Mutating a minibinder against an Arm DNA-binding domain

The target was the Arm DNA-binding domain-containing protein from Weissella confusa.

Target sequence: MSVYKTDTGWRVEISFKDTTGKYRKKGKRGFKTKKEAEAWAAEYSVANSKPTLQKGTLTLFSDYFDEYQQLRFDAGLKETTKESWYAVRKYVVDVYFKNVTLDQITRQMYQAFLNDYSSDKKRKSVLKRHQIMKQVIEQA

Starting binder sequence: SPPPSLEELQEMVVSAFMRFLIYLMQYIDAVENGDAEDSEVTEEDVQEAHREFLDALDAYERALNQ

Backbone model:
């Protein structure tokens, strides 16, 4: 971890092994204080490192999510971040992946989720969501 | 180091997918509420998580064809 002051505030750079086992570098700048930069880096490293869970293919995706969530929450996520996890559990996992086992997470299921989620009428600002999904997905 | 097993590759797919879903929800909520500037998760973070997920899927599918 490298933390240093720049013209725009504090900058941090970290190296970590991601959830796929590949080494990655991540940086963020514009923090008002050194402490904020360090806290972000610590939280990011925990949240984005390969999990220690080893689960069989017949595990429900919802059960895997709950155990993964517990590990991340124990690492000290901010309250606003925790709210996003609750929302994903309720509005994504429970809606699109109820009773789905890990071996059923396939490219076809992912594509079906994308199509449904980007056009979900029950969400506020359907147009904004569609635009965000298009920008995020088309870069892949 | 040895190549990952099919079970390890599948876990990588699932964990990458979960990370993508969390980042996506955080970013979408921030943009929809007009709080994108205050979001800890950026568009770039979501794009990177999405690429990671697709890379994991590709690796798993290739291993299944062996």
């Amino acid at each position: 971890m490298s933390v240093y002051k720049t013209d725009t505030g504090w900058r941090v750079e970290i190296s970590f092994k991601d959830t796929t086992g590949k080494y990655r570098k991540k940086g963020k700048r514009g923090f008002k204080t050194k402490k904020e930069a360090e806290a972000w880096a610590a939280e990011y490293s925990v949240a984005n490192s390969k999990p220690t869970l080893q689960k069989g293919t017949l595990t429900l995706f919802s059960d895997y999510f709950d155990e993964y969530q517990q590990l991340r929450f124990d690492a000290g996520l901010k309250e606003t971040t925790k709210e996003s996890w609750y929302a994903v559990r309720k509005y994504v996992v429970d809606v699109y992946f109820k009773n789905v086992t890990l071996d059923q997470i396939t490219r076809q299921m992912y594509q079906a989720f994308l199509n449904d989620y980007s056009s979900d009428k029950k969400r506020k600002s359907v147009l904004k969501r569609h635009q965000i999904m298009k920008q995020v997905i088309e870069q892949a | 180091s040895p190549p990952p097993s099919l079970e390890e590759l599948q876990e990588m797919v699932v964990s990458a997918f979960m990370r993508f879903l969390i980042y996506l929800m955080q970013y979408i909520d921030a943009v929809e509420n007009g709080d994108a500037e205050d979001s800890e998760v950026t568009e770039e973070d979501v794009q990177e998580a999405h690429r990671e997920f697709l890379d994991a899927l590709d690796a798993y599918e290739r291993a299944l064809n062996q």

All structures and binding effects described here were inferred by computation, and none was observed in an experiment.

The first design changed the binder's aspartate 45 to tryptophan, and predicted binding fell sharply against the starting sequence, which served as the reference. Asp45, in the second helix, had formed a salt bridge with the target's Lys26. A bulky, uncharged ring could not replace that pairing, though one lost bridge hardly explained why no reliable bound structure emerged.

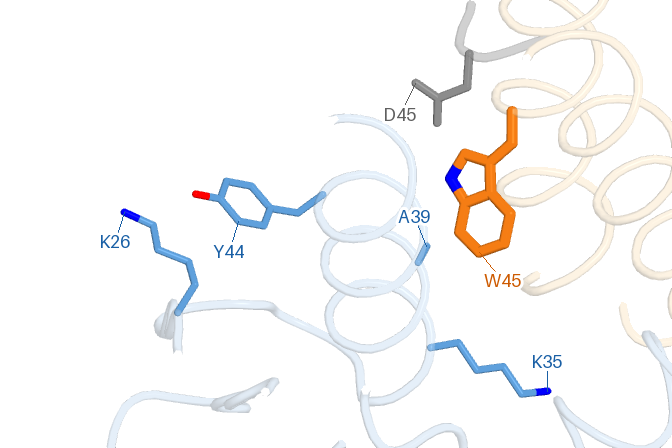
Aspartate 45 to tryptophan near target Lys26, Lys35, Ala39 and Tyr44, with the old side chain gray, the new one orange and target residues blue. In every panel, a dashed line is a polar contact in that particular model; the description keeps to bonds found in a majority of the models.

With methionine 18 to arginine and leucine 24 to glutamine in place, the binder was predicted to do far worse than the reference. Both positions lay in the first helix, where Met18 had rested against the target's Phe61, Tyr64, Phe65 and Tyr68, and Leu24 against its Tyr117 and Met133. The variant could not be placed with confidence. Burying charged or polar groups costs them their contact with water, so either mutation could have been responsible.

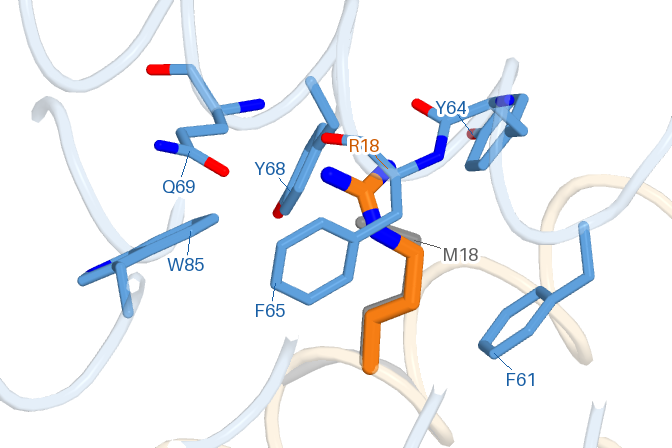
Methionine 18 to arginine, laid onto the earlier design's pose, among target Phe61, Tyr64, Phe65 and Tyr68.

For methionine 25 to serine with valine 46 to lysine, the computed verdict was strongly unfavorable. Met25, in the first helix, had touched the target's Ala87 and Val88, while Val46, in the second, had touched its Val136. Both mutations put polar groups where nonpolar surfaces had met, but without a dependable model of the complex their effects could not be separated.

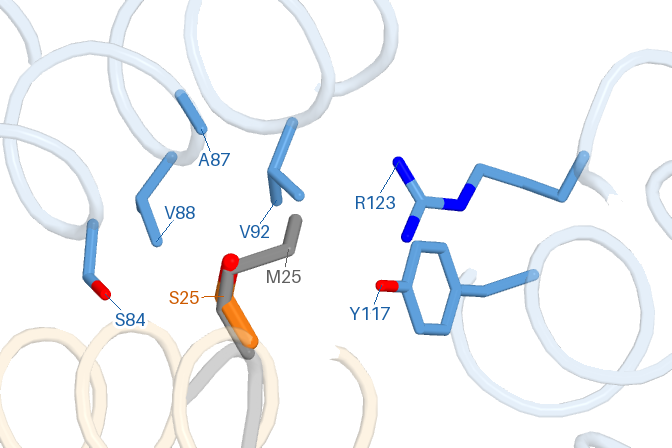
Methionine 25 to serine, laid onto the earlier design's pose, near target Ser84, Ala87 and Val88.

Once glutamate 11 to methionine and methionine 18 to tyrosine were introduced, the binder was expected to hold the target far more loosely. Glu11, early in the first helix, had leaned on the target's Tyr64, beside the aromatic cluster around binder Met18. Again no trustworthy pose emerged. A rigid tyrosine ring may have fitted poorly where flexible methionine had sat, although the mutation at 11 could have contributed.

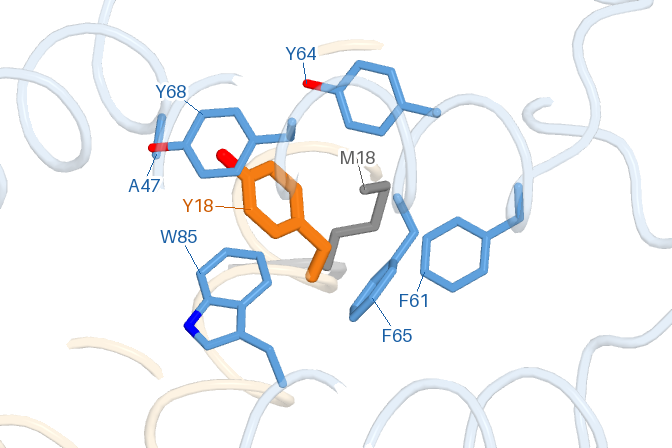
Methionine 18 to tyrosine among target Phe61, Tyr64, Phe65, Tyr68 and Trp85.

Changing phenylalanine 53 to valine raised predicted binding, and this design became the reference. Both side chains reached from the second helix to the target's Tyr110. Elsewhere, binder Phe17, Phe20 and Leu21 gained contacts with target Ile105, Leu114 and Val88, respectively, while binder Asp29 and Glu32 lost their salt bridges to target arginines. The smaller residue may have let the first helix settle into closer hydrophobic packing that outweighed those bridges.

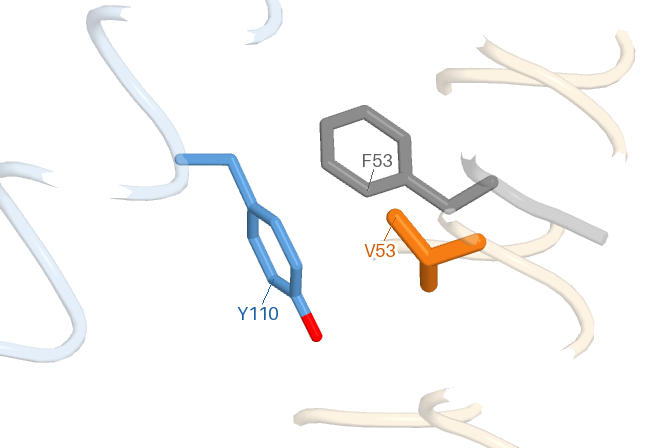
Phenylalanine 53 to valine beside target Tyr110.

With glutamate 40 to lysine, the binder appeared in the predictions to match the reference, which was kept. Glu40, in the loop between the helices, had formed a salt bridge with the target's Lys78. Lys40 put a like charge near that residue and made a backbone hydrogen bond to target Lys28. That a charge reversal cost so little suggested the bridge was weak, as pairings exposed to water often are.

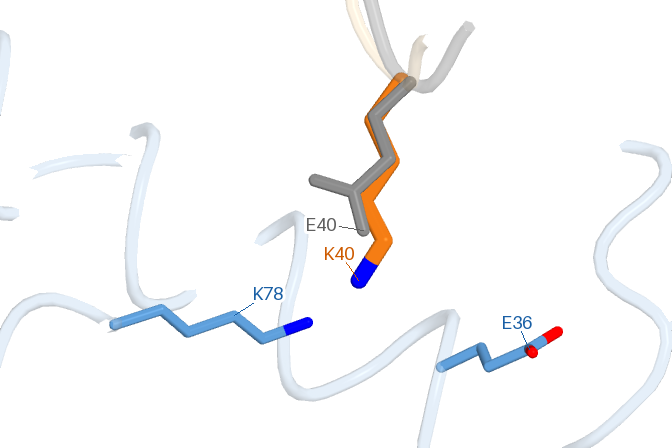
Glutamate 40 to lysine near target Glu36 and Lys78.

The modelled verdict on glutamate 43 to aspartate with leucine 57 to tyrosine, both in the second helix, was unfavorable. Asp43 kept the contact with target Ile132. Tyr57 retained leucine's contacts with target Thr106 and Arg107, reached Tyr110, and hydrogen-bonded to the backbone of Ile105 and Thr106. However, binder Ile22 lost its packing against target Phe65, and binder Glu61 its packing against Arg107. The larger ring may have shifted the binder, but neither mutation was tested alone.

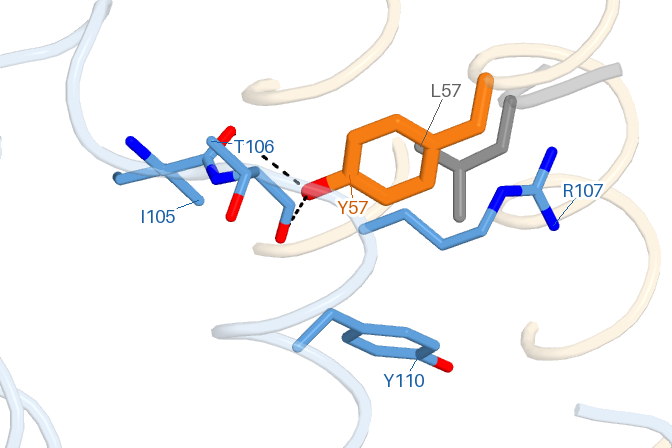
Leucine 57 to tyrosine beside target Ile105, Thr106, Arg107 and Tyr110.

After leucine 9 was changed to glutamine, the binder was predicted to bind about as before, and the reference stood. Neither side chain, near the start of the first helix, made steady contact with the target. Binder Glu61 lost its packing against target Arg107, with no evident cost.

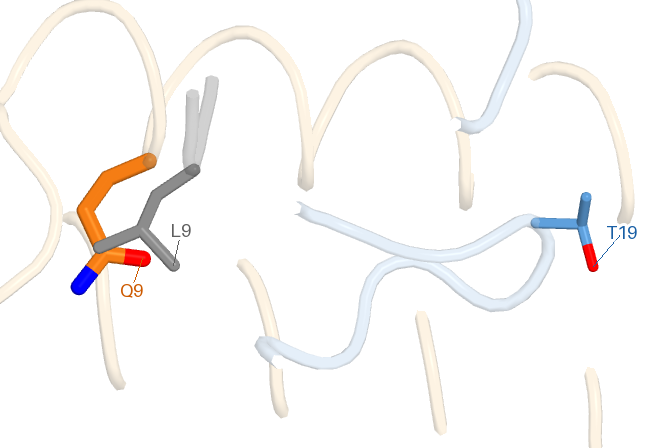
Leucine 9 to glutamine, shown with target Thr19.

Changing methionine 18 to isoleucine together with methionine 25 to tyrosine increased predicted binding, and both were carried into the new reference. Ile18 kept the target's Phe61, Tyr64, Phe65 and Tyr68 and also reached Trp85. Tyr25 lay against target Ala87 and Val88, as methionine had. Binder Gln10 gained target Leu102, while binder Leu21 lost Val88. A compact, branched hydrophobe plausibly suited the aromatic cluster, but the credit belonged to the pair.

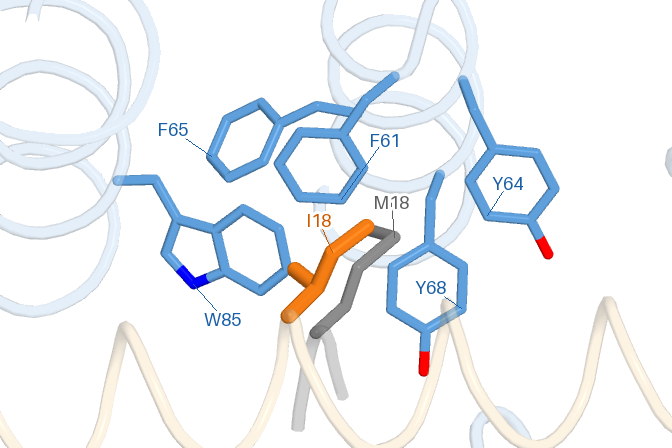
Methionine 18 to isoleucine among target Phe61, Tyr64, Phe65, Tyr68 and Trp85.

Carrying valine 14 to alanine and serine 15 to glutamine, the binder looked level with the reference in the calculations, and neither mutation was kept. Val14, in the first helix, had touched the target's Phe61, Tyr64, Leu102 and Ile105, whereas alanine reached only Tyr64. Gln15 kept serine's contact with target Tyr68 and added Pro51 and a hydrogen bond to Tyr64. Either a gain offset a loss or neither mattered much.

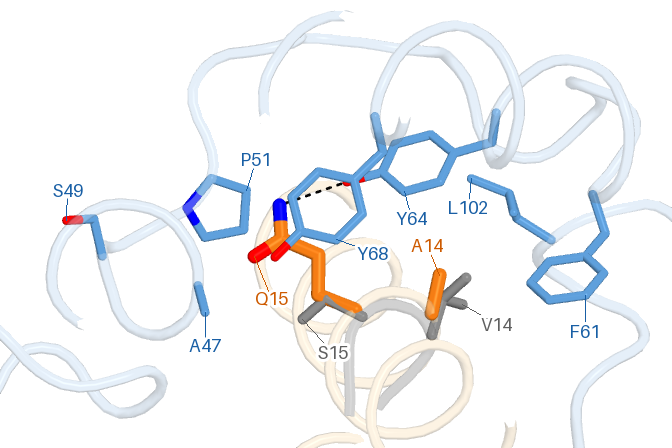
Valine 14 to alanine and serine 15 to glutamine near target Pro51, Phe61, Tyr64, Tyr68 and Leu102.

For isoleucine 18 to glutamate with phenylalanine 20 to leucine, the predicted verdict was heavily unfavorable, and no convincing complex formed in the model. Phe20, in the first helix, had rested on the target's Tyr110 and Leu114, and leucine at least preserved its nonpolar character. Glu18 was the likelier culprit, since it brought a charge into the aromatic cluster that Ile18 had filled.

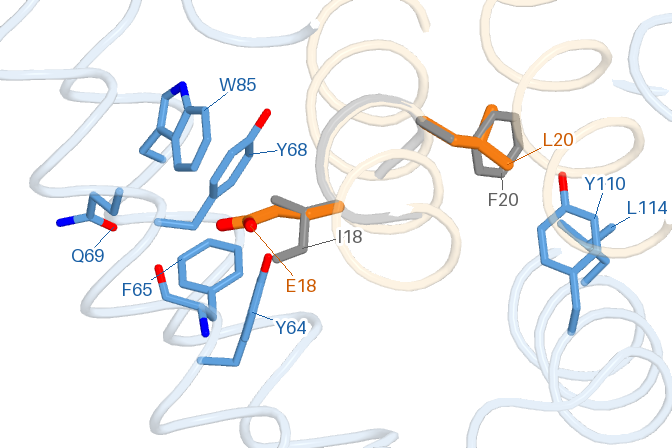
Isoleucine 18 to glutamate and phenylalanine 20 to leucine, laid onto the earlier design's pose, near target Tyr64, Phe65, Trp85, Tyr110 and Leu114.

Once glutamate 11 to aspartate and leucine 24 to isoleucine were made, expected binding remained about the same, and the reference was unchanged. Asp11 kept a hydrogen bond to the target's Tyr64 and traded packing against Pro51 and Tyr64 for a salt bridge with Lys50. Ile24 held on to target Tyr117 but lost Met133. Both mutations preserved the original chemistry, which probably explained the tolerance.

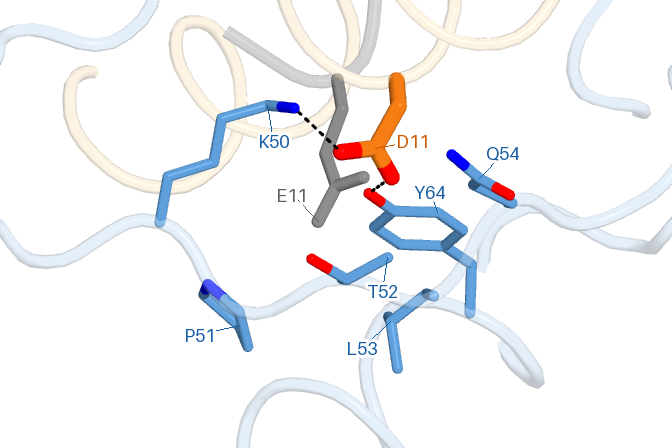
Glutamate 11 to aspartate near target Lys50, Pro51 and Tyr64.

When serine 15 to glutamine was made alone, predicted binding stayed put, and the mutation was set aside. Gln15 again added a hydrogen bond to the target's Tyr64 while touching Tyr68. Because this brought no clear gain, it had probably not been masking a large penalty from the earlier alanine at binder position 14.

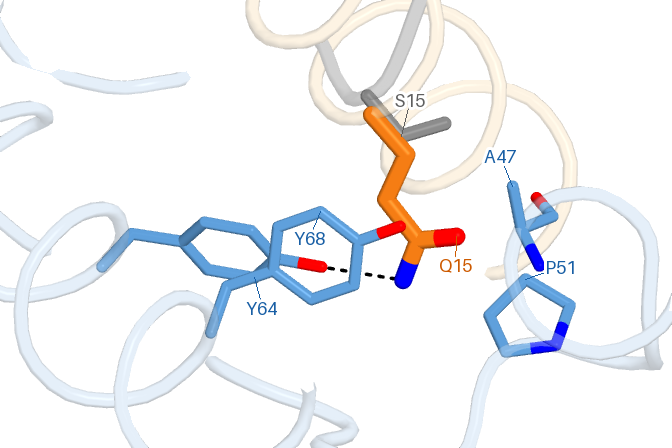
Serine 15 to glutamine near target Pro51, Tyr64 and Tyr68.

With glutamate 11 to glutamine in place, the binder was computed to equal the reference without replacing it. Gln11 still touched the target's Tyr64, but it lost Pro51, and its hydrogen bond moved from Tyr64 to the backbone of target Lys55. Binder position 11 apparently needed neither a negative charge nor one particular partner.

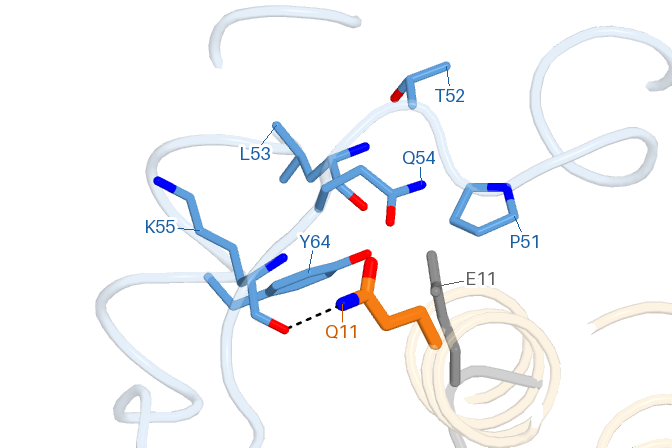
Glutamate 11 to glutamine near target Pro51, Lys55 and Tyr64.

The computed verdict on phenylalanine 17 to leucine with isoleucine 28 to glutamate, both in the first helix, was favorable, and this design became the reference. Leu17 kept the target's Phe61, Phe97, Ile105 and Tyr110 but gave up Phe113, while binder Leu21 gained Phe97. Ile28 had lain against target Arg123 and Leu127, whereas Glu28 hydrogen-bonded to Tyr117 and formed a salt bridge with Lys121. An acid plausibly suited those polar neighbors, though repacking around Leu17 could equally have helped.

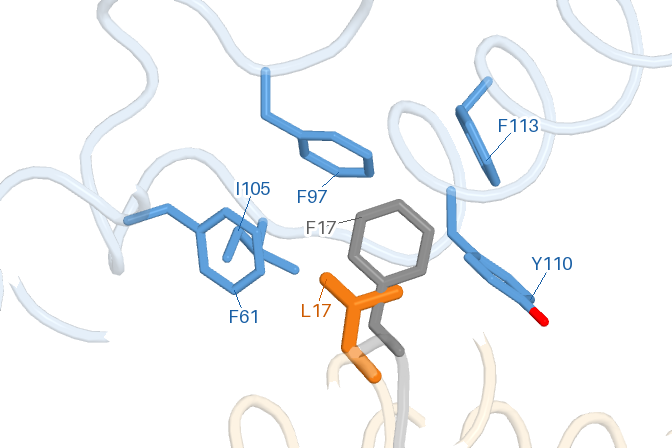
Phenylalanine 17 to leucine among target Phe61, Phe97, Ile105, Tyr110 and Phe113.

Once phenylalanine 20 to leucine was introduced alone, the binder was predicted to hold the target much as before, so the reference kept Phe20. Leucine retained the target's Tyr110 but no longer reached Leu114. Although the reference had changed in between, this tolerance strengthened the inference that binder Glu18 had caused the earlier collapse.

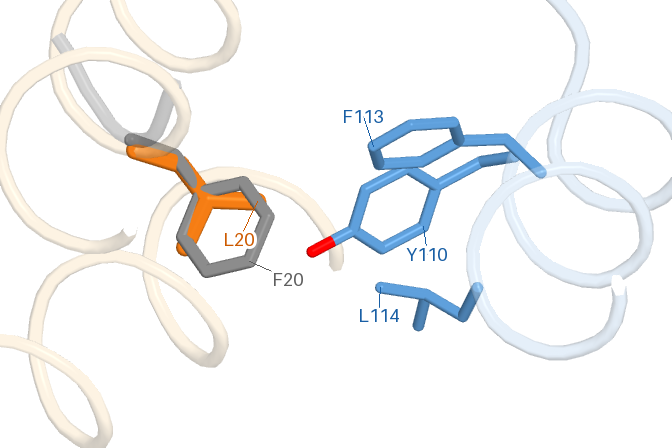
Phenylalanine 20 to leucine near target Tyr110, Phe113 and Leu114.

Changing tyrosine 25 to phenylalanine and histidine 50 to glutamate lowered predicted binding, and both were dropped. Phe25 lost the target's Ser84, kept Ala87 and Val88, and added Tyr91, Val92 and Tyr117. His50, in the second helix, had packed against and hydrogen-bonded to target Tyr110, whereas Glu50 touched only Met133. Binder Leu21 also lost target Phe61 and Phe97 while regaining Val88. The missing hydrogen bond or the disturbed packing may have outweighed the ring's added contacts.

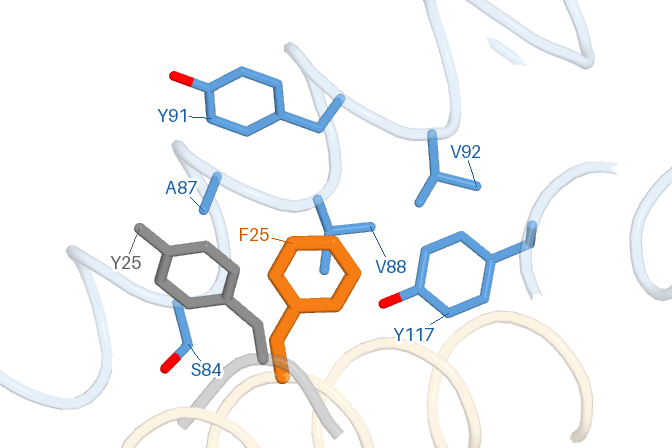
Tyrosine 25 to phenylalanine near target Ser84, Ala87, Val88, Tyr91, Val92 and Tyr117.

With glutamate 11 to alanine and tyrosine 25 to alanine, the modelled binder roughly matched the reference, which was retained. Glu11 had only grazed the target, and Ala11 touched its Gln54. Ala25 lost target Ser84 and Ala87 and merely brushed Val88. New contacts elsewhere, including a salt bridge from binder Glu32 to target Arg123, may have compensated. Position 25 thus seemed not to need bulk, so size alone was unlikely to explain the earlier result with serine there.

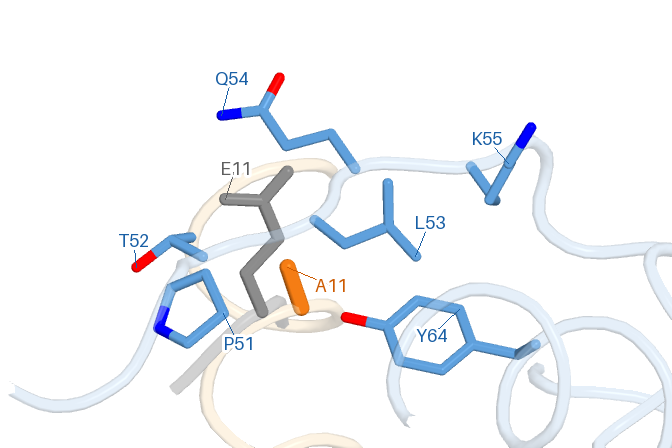
Glutamate 11 to alanine near target Gln54, Lys55 and Tyr64.

The best design overall combined phenylalanine 17 to leucine, methionine 18 to isoleucine, methionine 25 to tyrosine, isoleucine 28 to glutamate and phenylalanine 53 to valine. It was predicted to bind far better than the starting sequence, with a confidently modelled interface.

Final binder sequence: SPPPSLEELQEMVVSALIRFLIYLYQYEDAVENGDAEDSEVTEEDVQEAHREVLDALDAYERALNQ

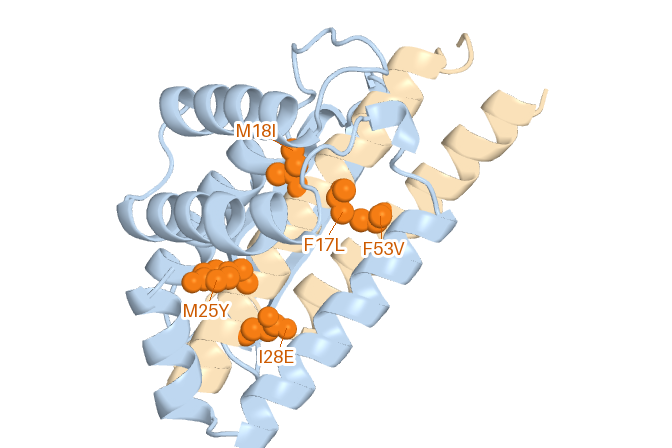
The whole final complex, with the target pale blue, the binder pale orange and the side chains that differ from the start as orange spheres.

The predictions favored a hydrophobic face on the binder's first helix, formed by Val14, Leu17, Ile18, Phe20, Leu21, Ile22 and Leu24, against the target's largely aromatic surface from Phe61 and Trp85 to Tyr110 and Tyr117. Binder position 18 looked the most demanding. Isoleucine or methionine suited it, while every design with arginine, glutamate or tyrosine there fared far worse, though each carried a second mutation.

On the second helix, the predictions favored valine over phenylalanine at binder position 53, the only gain traced to a single mutation. Binder His50, Leu54 and Leu57 joined it around target Tyr110. The favored design also placed acids near basic residues, pairing binder Glu28 with target Lys121 and binder Asp58 with target Arg107. Binder positions 9, 11, 14, 15, 20, 25 and 40 tolerated at least some substitution.

The predictions argued against charge or a large ring at binder position 18 and against tryptophan at 45. Less certainly, because these came in pairs, they disfavored glutamine at 24, lysine at 46, glutamate at 50 and tyrosine at 57. Overall, they favored well-fitted nonpolar side chains in the core over added bulk or extra hydrogen bonds.